Q: The target, a Lactobacillaceae biotin carboxyl carrier protein of acetyl-CoA carboxylase, has one distinctive residue: the loop lysine that carries biotin.

Its sequence is: MQAETLEKIMQAFEDGDTREFELNDGDFHLYLSKNKHVRPKETKVSEAPTMPAAMPTQPAAQSAQPTTHSIMAPLVGTVYLQPKLGAKPYVQVGDQVKVGQVVCVIEAMKMMTEVKSKINGTVKQIAVEDEQLVEVDQPLFEIEPA

The starting minibinder is: SSKLKKEIEKLENIKDKFYKRIIKLQEKIAKGNGDDGEDIKEKYKILLSIYKYMHKIFIKLKRKARQ

The two are predicted to dock like this:
């Protein structure tokens, strides 16, 4: 049901002149706007923050550590921290990693991309959760150099 | 069941179409010192927001299918 609606949105956006998307489909509400002129001045404030609360709970407390090296996402996709469901994670905080060691995989378009450490060191922090969507250059791991 | 698996497949196909478009825009942004760099960035943000939403639905459906 919703899948067909999303395809229509894709077609409308591919026309290449997208100003504002608003979609109401039962209990689903999506509002997208690229207004450059002042929407907050003319529009009720309550409509702008219609984002579901579950989305903003992303951990945003991962500040870059000054003495660590960040392993970044090479592409947009779904991160998997273990090779199989229920398996041991590739790495955990405190583990030593070596150059070329796989630390996670990112899936997109049914293709798996291994993410490897470029340095020897110790995993200081894992900044993402299993099955999380990540963006290009999003920090995944903080590695303390050996 | 079979109905849930078909819905997951439909959503996955739509997600793939959006992903291809997102990647094209990403490539333009990396090269885009041009005249329309701000418009491309806005399209990218919109498509990525829709993709994030589809991702949440997709993961929920996949988890349901694993039960």
């Amino acid at each position: 049901m919703q899948a067909e609606t999303l395809e229509k949105i894709m077609q409308a956006f591919e026309d290449g002149d997208t100003r504002e998307f608003e979609l109401n489909d039962g209990d689903f509400h999506l509002y997208l706007s690229k207004n450059k002129h002042v929407r907050p001045k003319e529009t009720k404030v309550s409509e702008a923050p219609t984002m579901p609360a579950a989305m903003p709970t992303q951990p945003a407390a991962q500040s870059a550590q000054p003495t660590t090296h960040s392993i970044m996402a090479p592409l947009v996709g779904t991160v998997y921290l273990q090779p199989k469901l229920g398996a041991k994670p590739y790495v955990q905080v405190g583990d030593q990693v070596k150059v070329g060691q796989v630390v996670c995989v990112i899936e997109a378009m049914k293709m798996m991309t291994e993410v490897k450490s470029k340095i020897n060191g110790t995993v200081k922090q894992i900044a993402v959760e299993d099955e999380q969507l990540v963006e290009v250059d999003q920090p995944l791991f903080e590695i303390e150099p050996a | 069941s079979s109905k849930l698996k078909k819905e997951i497949e439909k959503l996955e196909n739509i997600k793939d179409k959006f992903y291809k478009r997102i990647i094209k825009l990403q490539e333009k942004i990396a090269k885009g010192n041009g005249d329309d760099g701000e418009d491309i960035k806005e399209k990218y943000k919109i498509l990525l927001s829709i993709y994030k939403y589809m991702h949440k639905i997709f993961i929920k459906l996949k988890r349901k299918a694993r039960q």

What are the outcomes based on?

A: Every structure and every effect on binding is a computational prediction, not a measurement.

Q: The first design swaps the binder's E to I at position 12, K to L at 56 and R to V at 66. R66 touches target L85 and pairs with target E131. Does this weaken or strengthen binding?

A: It weakens predicted binding. Valine makes neither contact, and the binder shifts, breaking its R63 salt bridge to target E131 too.

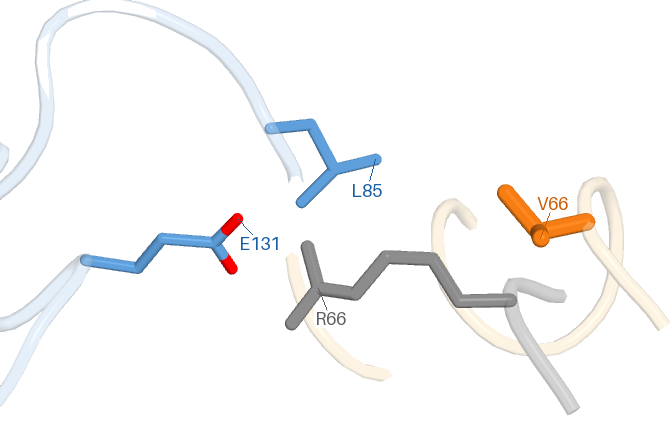
R to V at position 66 near target L85 and E131, with the old side chain gray, the new orange and target residues blue. Each close-up shows one of several predicted models, with close polar atoms joined by dashes; a bond that most other predictions lack is treated as absent in the text.

Q: Would I to K at position 14, F to W at 18 and E to Q at 42 tighten or loosen the grip? I14 touches target E7, and F18 target M10.

A: Neither, as modelled. Lysine adds a salt bridge to target E7 and tryptophan keeps target M10, but the start remains the current lead.

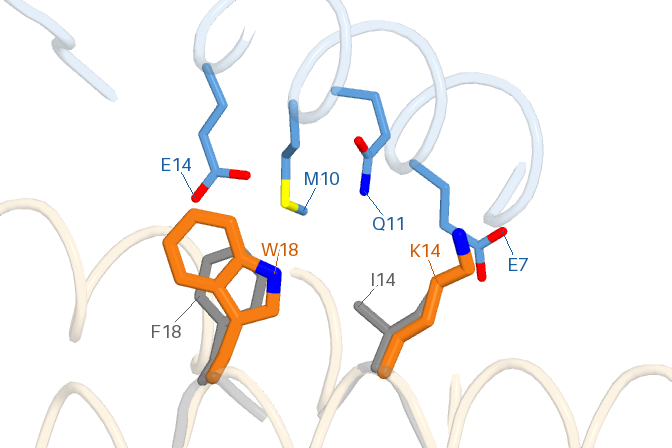
I to K at position 14 and F to W at 18, near target E7, M10, Q11 and E14.

Q: Would you expect F to L at position 18, K to Q at 56 and R to K at 63, a partner of target E131, to loosen the hold?

A: Yes, the predicted hold loosens greatly. Leucine still meets target M10, but K63 only grazes target E131, so arginine's reach may matter.

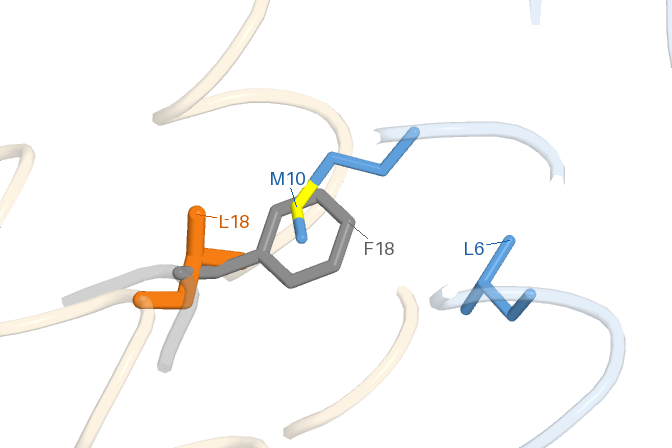
F to L at position 18, near target L6 and M10.

Q: Is binding worse with Y to T at position 19, L to K at 48 and R to Y at 63? Y19 nestles against target V76, A108 and M109, hydrogen bonding to the valine's backbone; L48 touches target E135.

A: Yes, far worse in prediction. No reliable binding arrangement emerges, leaving the cause uncertain.

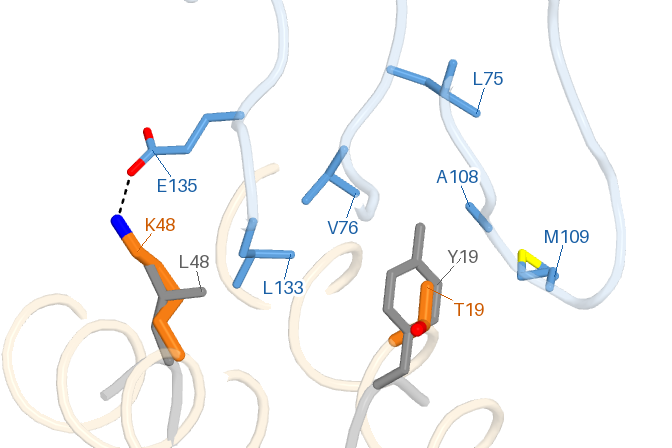
Y to T at position 19 and L to K at 48, near target V76, A108, M109 and E135.

Q: Do Y to V at position 19, Y to W at 44 and K to R at 52 leave binding unchanged? Y44 grazes target V76; K52 meets target L133 and E135.

A: No, predicted binding falls sharply. Arginine retains both partners, but valine keeps only target M109, probably being too short to replace tyrosine and lacking its hydroxyl.

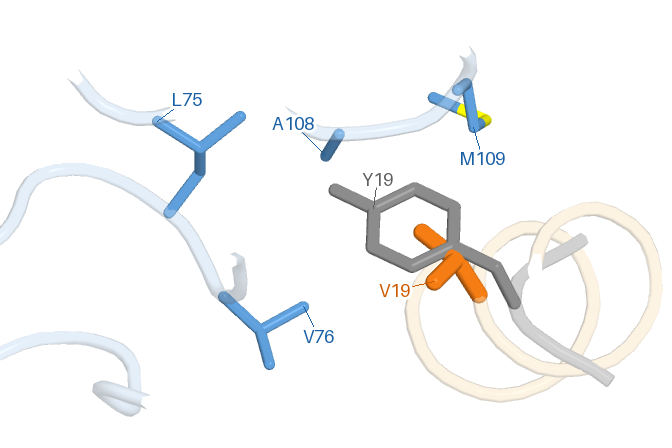
Y to V at position 19, near target V76, A108 and M109.

Q: Do E to Q at position 7, E to K at 12 and L to S at 47 weaken or strengthen binding? Only E12 reaches the target, brushing its K110.

A: They weaken computed binding greatly. The binder shifts, its Q7 skims the target's first residues and its K12 has no lasting partner. These contacts hardly explain the drop.

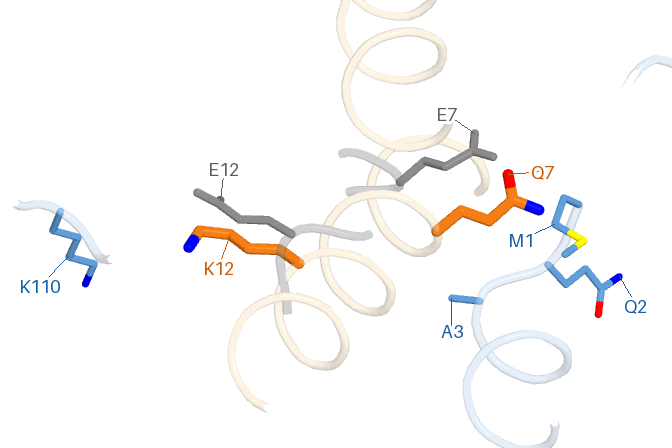
E to Q at position 7 and E to K at 12, near target M1, Q2, A3 and K110.

Q: Would K to I at position 20, K to R at 45 and M to Q at 54 tighten or loosen the grip? K20 touches target M109, and M54 target L6.

A: Tighten it, by prediction, making this the current lead. Isoleucine plausibly suits the greasy target M109 better, and the shifted binder pairs its K10 with target E4. No single swap can be credited.

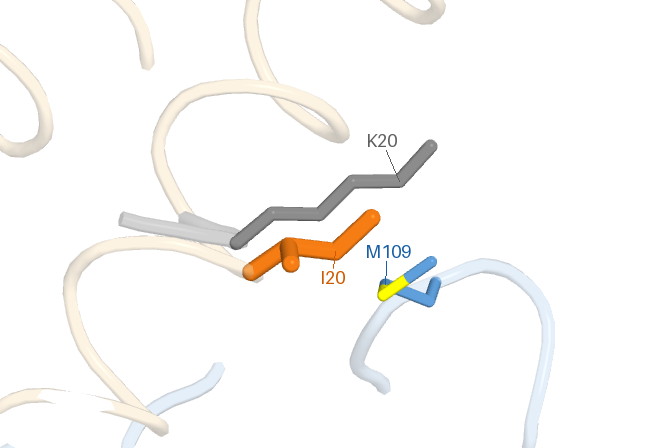
K to I at position 20, near target M109.

Q: Would you expect Q to V at position 26, K to L at 56 and R to E at 66 to loosen that hold? Q26 grazes target V76 and V136; R66 still meets target L85 and E131.

A: Yes, the modelled hold loosens greatly. Glutamate loses both contacts, perhaps repelled by target E131, and binder H55 loses its hydrogen bond to target T78.

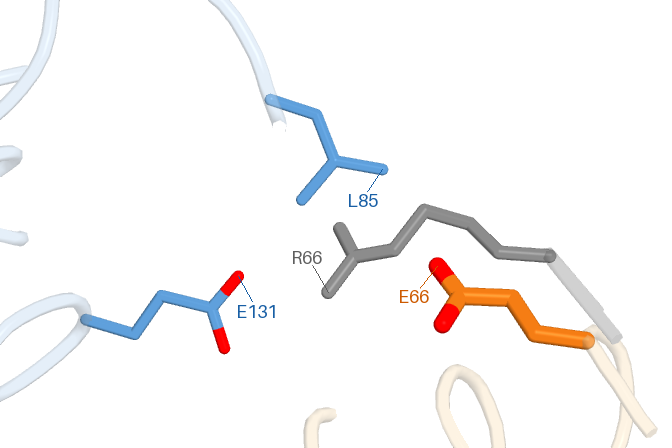
R to E at position 66, near target L85 and E131.

Q: Is binding worse with Y to N at position 44, L to K at 47 and R to K at 66? L47 now rests on target M10.

A: Yes, it is predicted to be far worse, with no dependable placement. Keeping a positive charge at 66 is not enough in this combination.

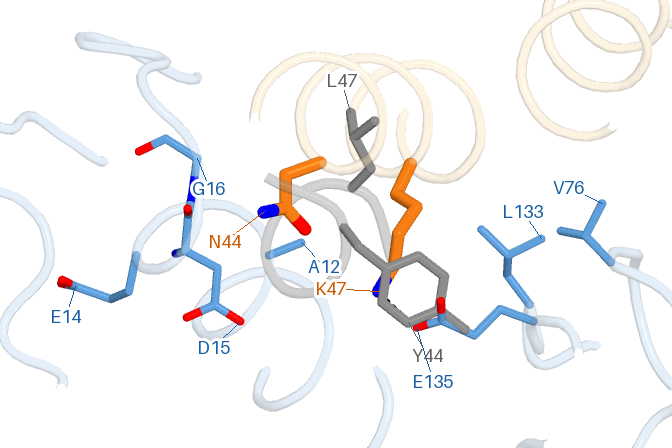
L to K at position 47 and Y to N at 44, near target E14, V76, L133 and E135.

Q: Do R to K at position 21, K to Y at 43 and R to H at 66 leave binding unchanged? R21 pairs with target E14, which binder K43 brushes.

A: No, expected binding drops steeply. The binder's placement is uncertain, though losing R66 is again a suspect.

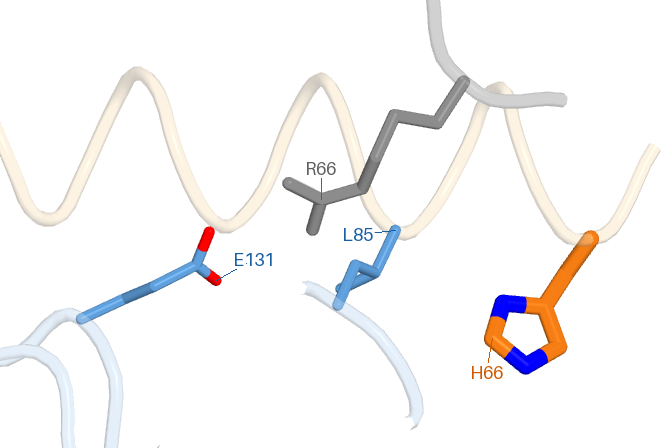
R to H at position 66, overlaid on the earlier complex near target L85 and E131.

Q: Do K to L at position 10, F to W at 18 and Y to L at 19 weaken or strengthen binding? The old residues' target partners include E4, M10 and V76, respectively.

A: They weaken predicted binding. Tryptophan spreads onto target Q11 and E14, but the bridge to target E4 goes and L19 keeps only target A108. Those losses probably outweigh the gain.

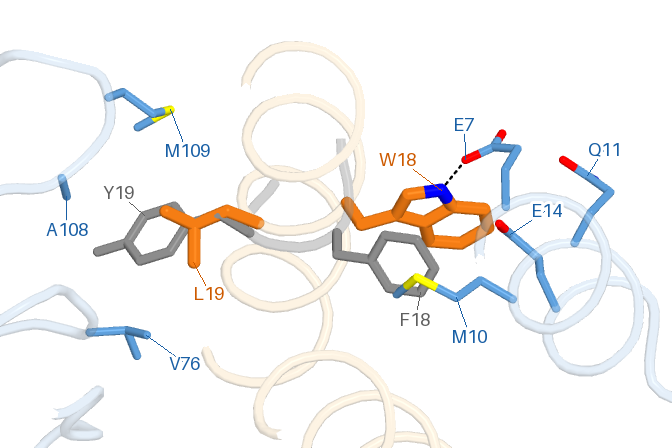
Y to L at position 19 and F to W at 18, near target M10, V76, A108 and M109.

Q: Would Y to W at position 19, Y to V at 51 and R to Y at 63 tighten or loosen the grip? Y51 lies against target V76 and L133.

A: Loosen it greatly, as computed. Without a trustworthy arrangement, the contacts cannot say why.

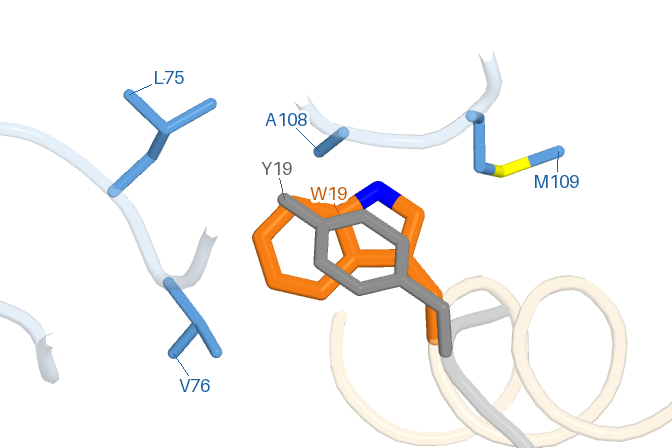
Y to W at position 19, overlaid on the earlier complex near target V76, A108 and M109.

Q: Would you expect I to W at position 14, Y to D at 51 and H to W at 55 to loosen the hold? H55 hydrogen bonds to target T78 and the backbone of target E131.

A: Yes, the predicted loss is large, with no convincing fit. Aspartate may suit the nonpolar patch poorly, and either tryptophan may crowd its site.

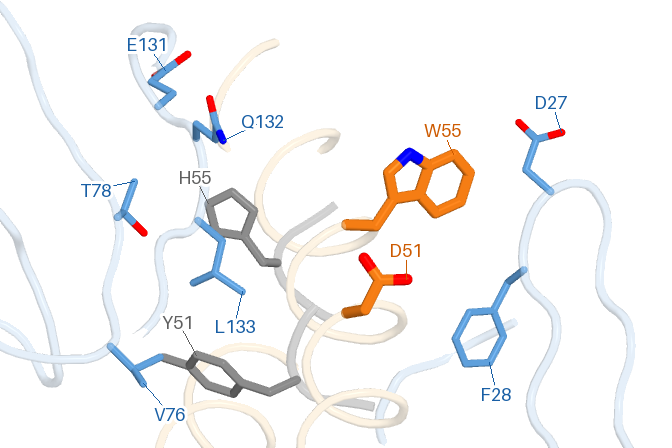
H to W at position 55 and Y to D at 51, overlaid on the earlier complex near target V76, T78, E131 and L133.

Q: Is binding worse with L to I at position 11, I to F at 50 and R to E at 63? L11 grazes target A3; I50 touches target L6, M10 and L30.

A: Yes, far worse as modelled. Phenylalanine adds target L32, but E63 leaves target E131, plausibly through repulsion, and binder H55 loses its bond to target T78.

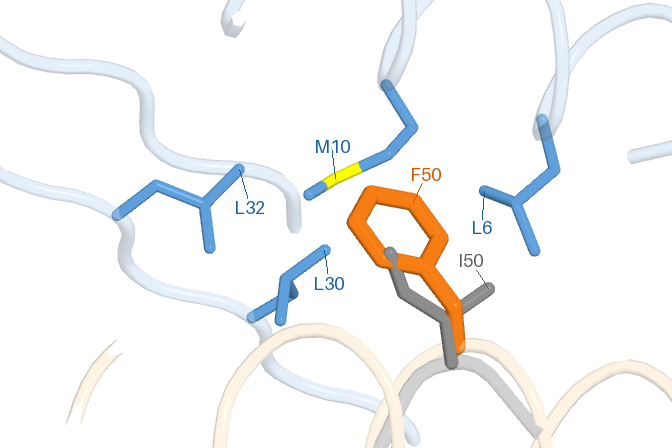
I to F at position 50, near target L6, M10, L30 and L32.

Q: Do L to I at position 11, I to M at 20 and R to V at 63 leave binding unchanged? I20 rests on target M109.

A: No, predicted binding plunges. Methionine keeps that contact, so the lost salt bridge from 63 to target E131 is the likelier cause.

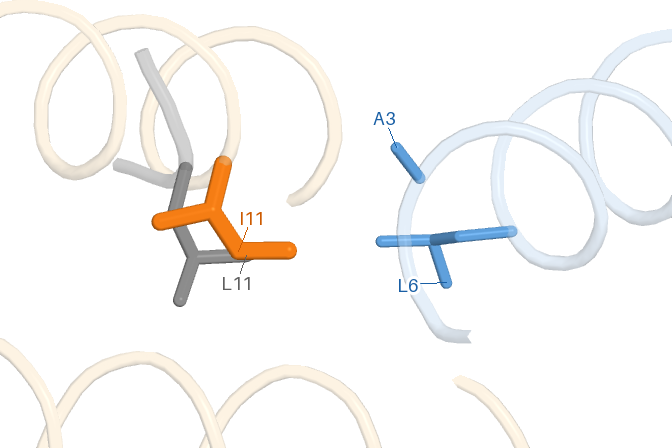
L to I at position 11, near target A3 and L6.

Q: Do K to M at position 15, Q to M at 54 and K to R at 62 weaken or strengthen binding? Only Q54 makes contact, skimming target A3 and L6.

A: They strengthen predicted binding, and this becomes the current lead. R62 hydrogen bonds to target Y80 and pairs with target E107. Neither methionine has a lasting partner, so arginine's broad, charged tip is the likeliest contributor, though it isn't tested alone.

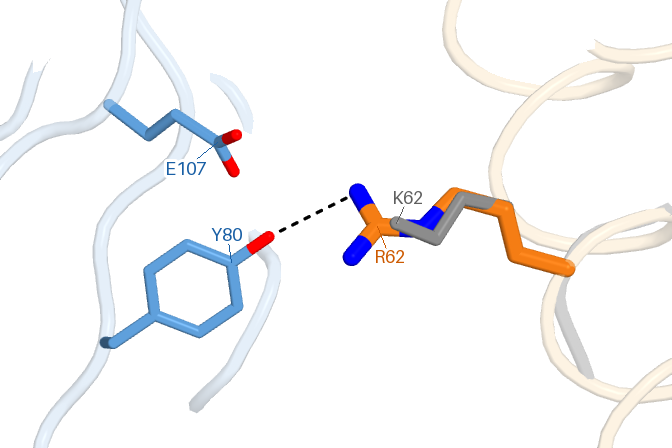
K to R at position 62, near target Y80 and E107.

Q: Would N to D at position 13, K to M at 56 and R to Y at 62 tighten or loosen the grip? N13 brushes target K110.

A: Loosen it, by prediction. Aspartate pairs with that lysine, but tyrosine gives up target Y80 and E107 and merely grazes target E131, apparently a poor trade.

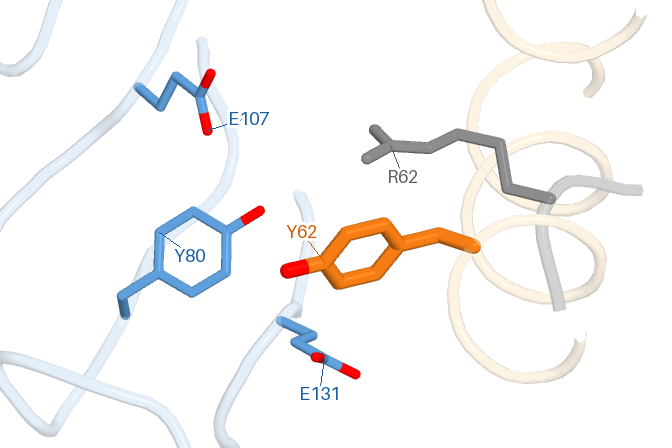
R to Y at position 62, near target Y80, E107 and E131.

Q: Would you expect K to R at position 17, D to E at 35 and I to Q at 46 to loosen the hold? None consistently touches the target.

A: No, the predicted hold is about the same, and the current lead stays. Only Q46 even brushes the target, at its S33.

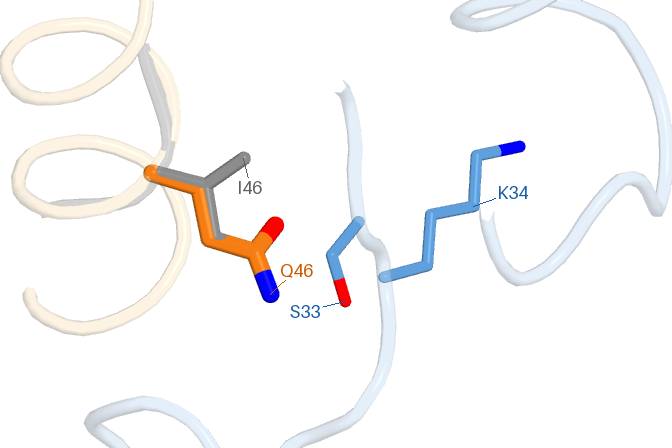
I to Q at position 46, near target S33 and K34.

Q: Which design is best overall?

A: The one adding M15, I20, R45 and R62 to the starting binder, with position 54 back to methionine. It is predicted to bind far better than the start, with a confidently modelled interface.

Its sequence is: SSKLKKEIEKLENIMDKFYIRIIKLQEKIAKGNGDDGEDIKEKYRILLSIYKYMHKIFIKLRRKARQ

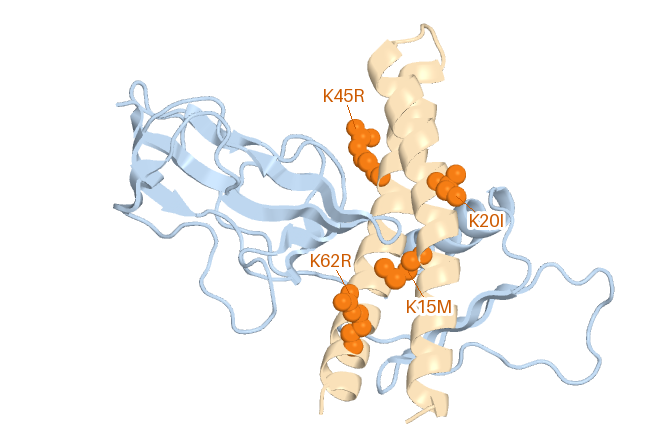
The final complex, with the target pale blue, the binder pale orange and side chains differing from the start as orange spheres.

Q: What does this target want from a binder?

A: On the binder's first helix, the predictions favor tyrosine at 19, reaching the backbone of target V76, and a nonpolar residue at 20 against target M109. On the second, they favor Y51 against target L133, a positive charge at 52 for target E135, and H55 bonding to target T78. Arginines complete that face: 62 for target Y80 and E107, and 63 and 66 for target E131.

Because swaps come in groups, these roles are inferences. Still, the predictions argue against replacing Y19 or those arginines, even with lysine, and extra contacts elsewhere do not appear to compensate.